The target is an SsgA family sporulation and cell division regulator from Streptomyces buecherae, and the binder is a 125-residue nanobody. The site spans a largely nonpolar patch of the target's strands, along with nearby loops and an acidic helical stretch.

Target sequence: MTTWTDRRTTFVFTPPSDDARAWAFELNALAAHLKREFPGAWTKPEEQLGPGHANGLSFEIRLPDGTWLRGLATQVRADSGAVSVMDATAREAAVLAVSLRDNFVPASNLIEFYSDLGVEIGRGPYPLPAQGSVEEIAAVLQEHLHTVDV

Starting nanobody: QVQLVESGGGVVQPGRSLRLSCAASGSVSKIRNMGWYRQAPGKQRELVASIIIMLGDTNYADSVKGRFTISRDNSKNTMYLQMNSLKPEDTAVYYCYANRDWFVINVLTNPNTYWGQGTQVTVSS

Every structure and outcome here comes from computer prediction, and no binding has been measured. Residues are numbered sequentially along each chain, without an antibody numbering scheme. Each round makes substitutions in the current lead, the best nanobody so far, and is compared with it.

What happens in round 1, with alanine in place of Arg32 and proline in place of Ser50? Arg32, in CDR1, forms a salt bridge with the target's Asp116, hydrogen-bonds to its backbone and rests against Val119. Ser50, in CDR2, has no consistent target contact.

Result: Computed binding drops sharply, and no reliable complex emerges. Losing the charge pair could be responsible, but so could a proline distorting the nanobody's strand.

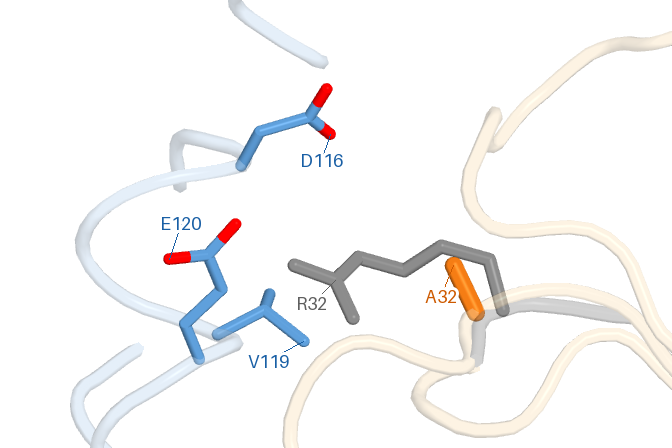
Alanine in place of Arg32 near the target's Asp116, Val119 and Glu120, with the old side chain gray, the new one orange and target residues blue. The close-ups each come from a single predicted structure, whose polar contacts are dashed; some don't hold up in repeat predictions, and the text doesn't count them.

Round 2 puts tyrosine in place of Lys30, a CDR1 residue that forms a salt bridge with the target's Glu120. How does the design fare?

Result: It is predicted to bind more weakly. Tyrosine lies against Glu120 but cannot pair with its charge, which probably explains the loss.

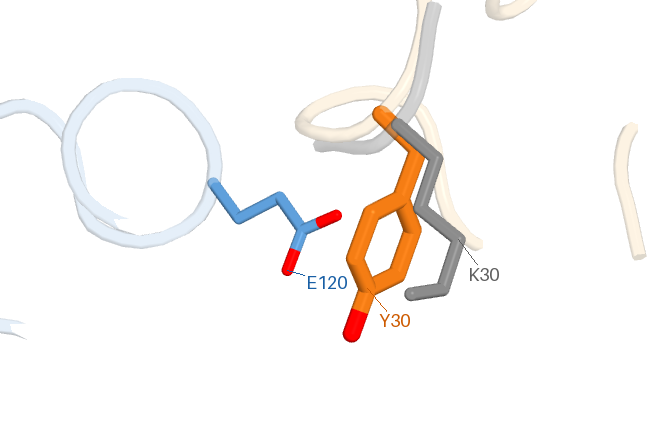
Tyrosine in place of Lys30, with the target's Glu120.

Gly56, in CDR2, makes no lasting contact with the target. What does leucine in its place do in round 3?

Result: Computed binding is essentially unchanged. Leucine finds no steady partner either, although the nanobody's Phe103 gains contact with the target's Val83. The position appears to tolerate bulk without profiting from it, and glycine stays.

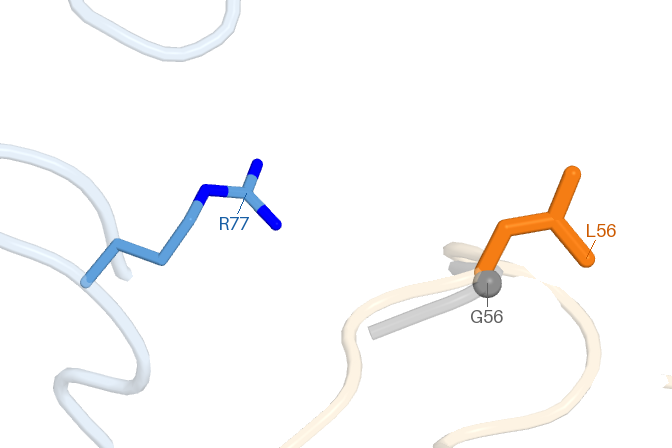
Leucine in place of Gly56, with the target's Arg77.

What follows from alanine in place of Phe103 in round 4? This CDR3 ring sits against the target's Leu72, Thr74, Ala82 and Ser84.

Result: Computed binding falls steeply, and the nanobody has no dependable placement. A methyl group probably leaves empty the space that the ring fills against the target's strands.

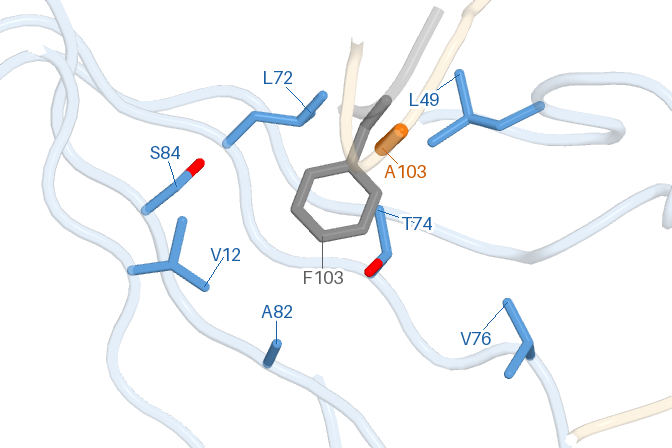
Alanine in place of Phe103, among the target's Val12, Leu49, Leu72, Thr74, Val76, Ala82 and Ser84.

Round 5 tries phenylalanine in place of Arg32, the partner of the target's Asp116 and Val119. What is the effect?

Result: The variant is predicted to bind far more weakly, with no trustworthy pose. Phenylalanine offers bulk but neither charge nor side-chain hydrogen bonds, suggesting that nonpolar contact alone is insufficient here.

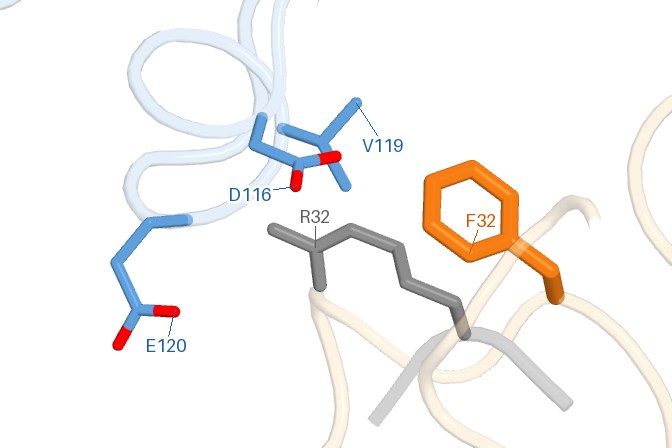
Phenylalanine in place of Arg32, near the target's Asp116, Val119 and Glu120.

How about tyrosine in place of Arg32 and glutamate in place of Asp57, in round 6? Arg32 pairs with the target's Asp116, while Asp57, in CDR2, touches the target's Val76.

Result: Computed binding goes down a long way, and the complex is uncertain. Tyrosine's hydroxyl is probably a poor stand-in for a positive charge, though glutamate's share of the loss is unknown.

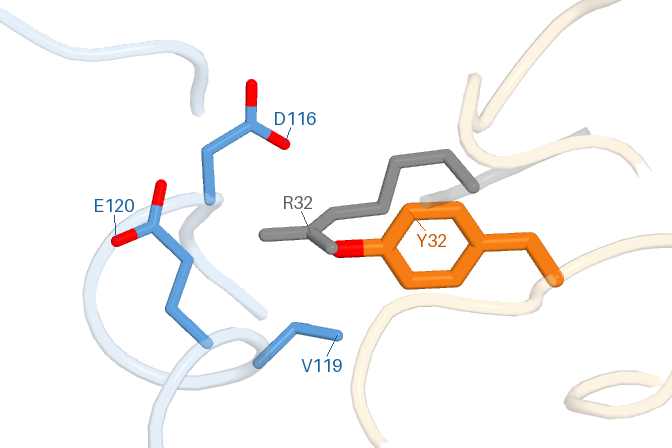
Tyrosine in place of Arg32, near the target's Asp116, Val119 and Glu120.

Round 7 combines arginine in place of Lys30 with proline in place of Val104. Lys30 pairs with the target's Glu120, and Val104, in CDR3, only grazes the target's Leu49. What comes of this?

Result: Computed binding goes down. Arginine keeps the salt bridge and also lies against Glu120, while proline meets the target's Gly50 and forms a backbone hydrogen bond with it. These contacts do not explain the decline, and neither substitution can be singled out.

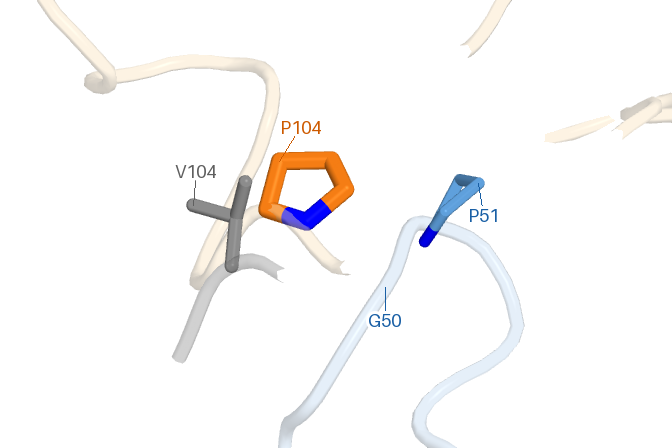
Proline in place of Val104, with the target's Gly50 and Pro51.

What does tyrosine in place of Phe103 do in round 8? It adds a hydroxyl to the ring that contacts the target's Leu72, Thr74, Ala82 and Ser84.

Result: Predicted binding is much weaker. Of those partners, tyrosine keeps only Thr74. The spot may be too snug or too nonpolar for a hydroxyl, forcing the ring out of position.

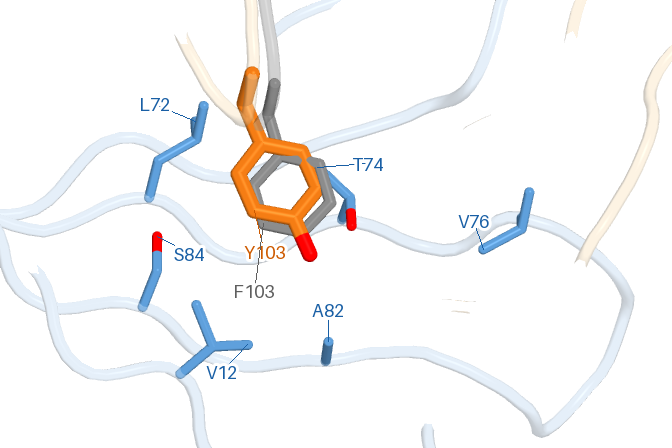
Tyrosine in place of Phe103, among the target's Val12, Leu72, Thr74, Val76, Ala82 and Ser84.

Trp102, in CDR3, nestles against the target's Val12, Tyr114 and Val119 and hydrogen-bonds to Asp116. How does tyrosine in its place perform in round 9?

Result: There is a large fall in computed binding, and no convincing pose. The smaller ring probably cannot cover the same nonpolar surface while aiming a hydrogen-bond donor at Asp116.

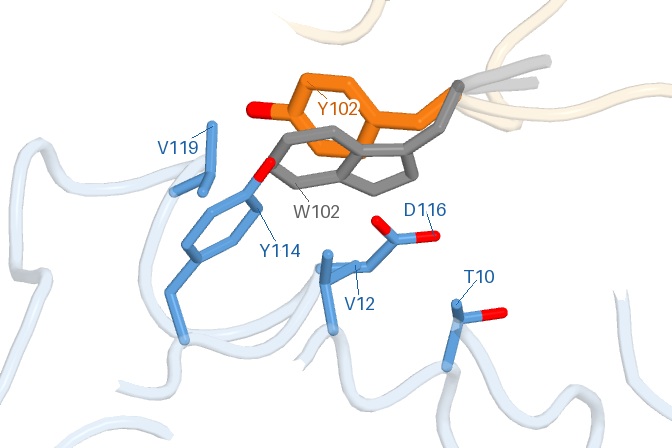
Tyrosine in place of Trp102, near the target's Thr10, Val12, Tyr114, Asp116 and Val119.

Round 10 puts isoleucine in place of Asn33, a CDR1 residue with no regular target contact. What happens?

Result: The design is predicted to bind much more weakly and has no reliable placement. Lost contacts cannot explain this. A branched, nonpolar side chain may disturb the neighboring Arg32 or crowd the interface.

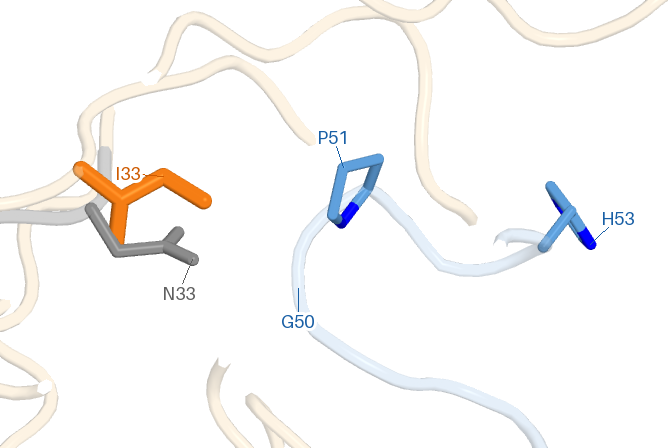
Isoleucine in place of Asn33, near the target's Gly50, Pro51 and His53.

What do tyrosine in place of Asn59 and valine in place of Ile105 do in round 11? Asn59, in CDR2, brushes the target's His53 and Ala54. Ile105, in CDR3, leans on the target's Glu46, Leu49 and Leu72.

Result: Computed binding declines. Tyrosine reaches the target's Gly52, while valine keeps only Leu49. The nanobody's Val104 gains a backbone hydrogen bond with the target's Gly50, but Phe103 loses touch with Ala82. Looser CDR3 packing is a plausible cause, although tyrosine may also contribute.

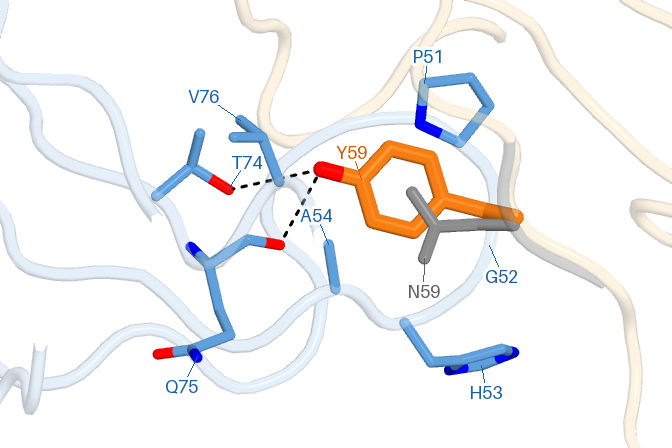
Tyrosine in place of Asn59, near the target's Pro51, Gly52, His53, Ala54, Thr74, Gln75 and Val76.

Round 12 has asparagine in place of Arg32 and arginine in place of Ile52. Arg32 engages the target's Asp116 and Val119, and Ile52, in CDR2, skims the target's Val76. How does the pair fare?

Result: Computed binding plunges, leaving no credible complex. Asparagine is short and neutral, and the new arginine apparently does not compensate. It may do its own harm by bringing charge near a nonpolar surface.

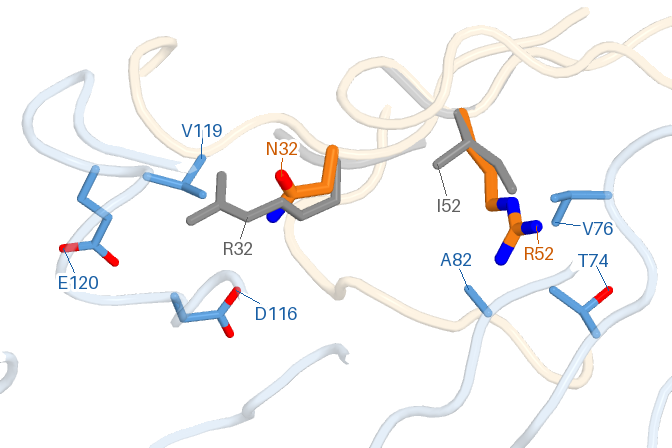
Asparagine in place of Arg32 and arginine in place of Ile52, overlaid on the earlier design's pose with the target's Thr74, Val76, Ala82, Asp116, Val119 and Glu120.

What about glycine in place of Arg32 in round 13, removing the side chain that meets the target's Asp116 and Val119?

Result: Far weaker binding is predicted, again without a dependable pose. Since both glycine and phenylalanine give this outcome by themselves, the likely requirement is arginine's combination of reach, charge and hydrogen bonding.

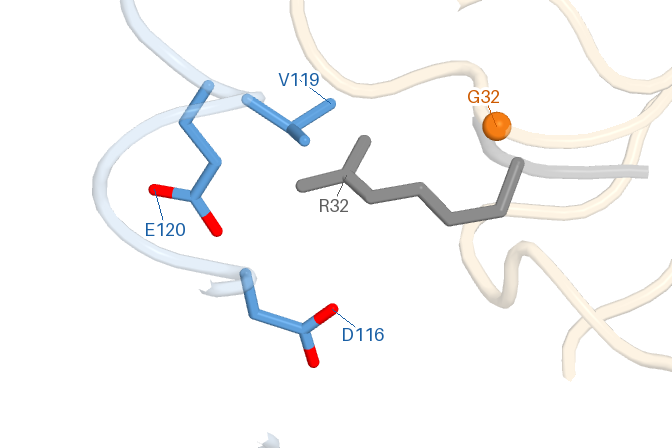
Glycine in place of Arg32, near the target's Asp116, Val119 and Glu120.

Round 14 puts histidine in place of Tyr97, which sits at the base of CDR3 without steady target contact. What is the effect?

Result: Computed binding goes up, and this variant becomes the current lead. Histidine has no steady contact either, but other nanobody residues engage a target loop: Asn33 meets Pro51, Tyr37 hydrogen-bonds to His53, and Ser50 hydrogen-bonds to the backbone of Gly52. Meanwhile, Phe103 loses the target's Leu72. The benefit seems indirect, perhaps because the smaller ring lets that loop settle closer.

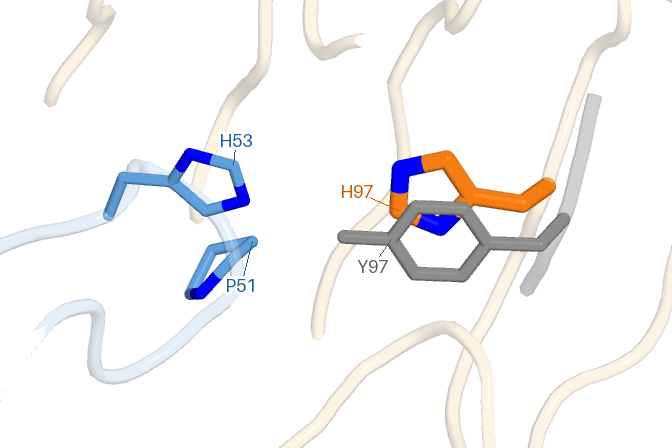
Histidine in place of Tyr97, with the target's Pro51 and His53.

With His97 retained, what do leucine in place of Asp57 and proline in place of Val104 do in round 15? In the current lead, Asp57 touches the target's Val76 and forms a salt bridge with Arg77. Val104 lies against the target's Gly50, sharing a backbone hydrogen bond.

Result: The design is predicted to bind more tightly, so both substitutions are kept, and the pose shifts. Leucine keeps the Val76 contact without the salt bridge, and proline's backbone hydrogen-bonds to the target's Gln48. The nanobody's Leu55 gains the target's Thr14, Phe103 regains Leu72, and Leu47 trades Gly52 for Leu49. The Asn33–Pro51 and Tyr37–His53 contacts disappear.

Leucine may suit the nonpolar Val76, and proline may stiffen CDR3. Neither can be credited alone, especially as the same proline accompanies a decline in round 7.

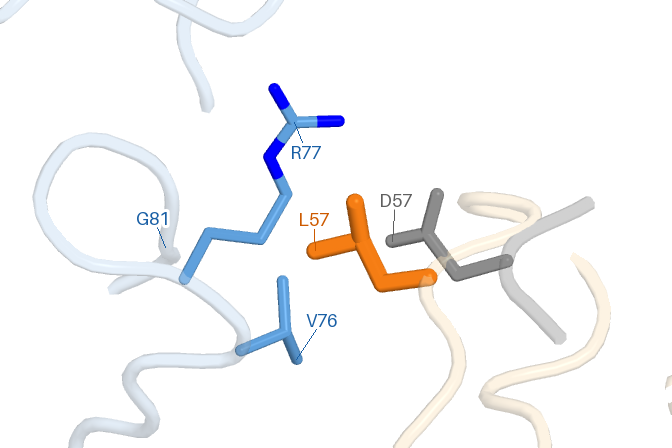
Leucine in place of Asp57, near the target's Val76, Arg77 and Gly81.

The best design overall carries Leu57, His97 and Pro104. It is predicted to bind far more tightly than the starting nanobody, with a confidently modelled interface.

Final nanobody: QVQLVESGGGVVQPGRSLRLSCAASGSVSKIRNMGWYRQAPGKQRELVASIIIMLGLTNYADSVKGRFTISRDNSKNTMYLQMNSLKPEDTAVYYCHANRDWFPINVLTNPNTYWGQGTQVTVSS

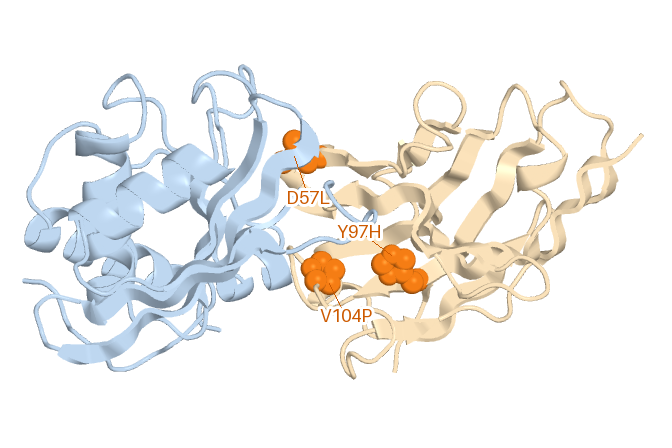
The whole final complex, with the target pale blue, the nanobody pale orange and side chains that differ from the start as orange spheres.

For this target, the predictions favor a binder anchored by Arg32, Trp102 and Phe103. Arginine supplies a long, positive side chain for the target's Asp116. Tryptophan hydrogen-bonds to the same aspartate while covering Val12, Tyr114 and Val119. Phenylalanine provides a purely nonpolar ring for the strand surface around Leu72, Thr74 and Ala82.

Around that core, the predictions favor keeping Lys30 opposite the target's Glu120 and, less certainly, the full length of Ile105. The binder's Met54 and Leu55 lie against the target's Tyr114, though their importance is untested. Histidine is preferred to tyrosine at binder position 97, while Leu57 and Pro104 are supported only as a pair alongside it.

The binder substitutions to avoid are neutral residues at 32, tyrosine at 30, 102 or 103, alanine at 103, and isoleucine at 33. Positions 33 and 97 also show that a residue with no steady target contact can still change predicted binding.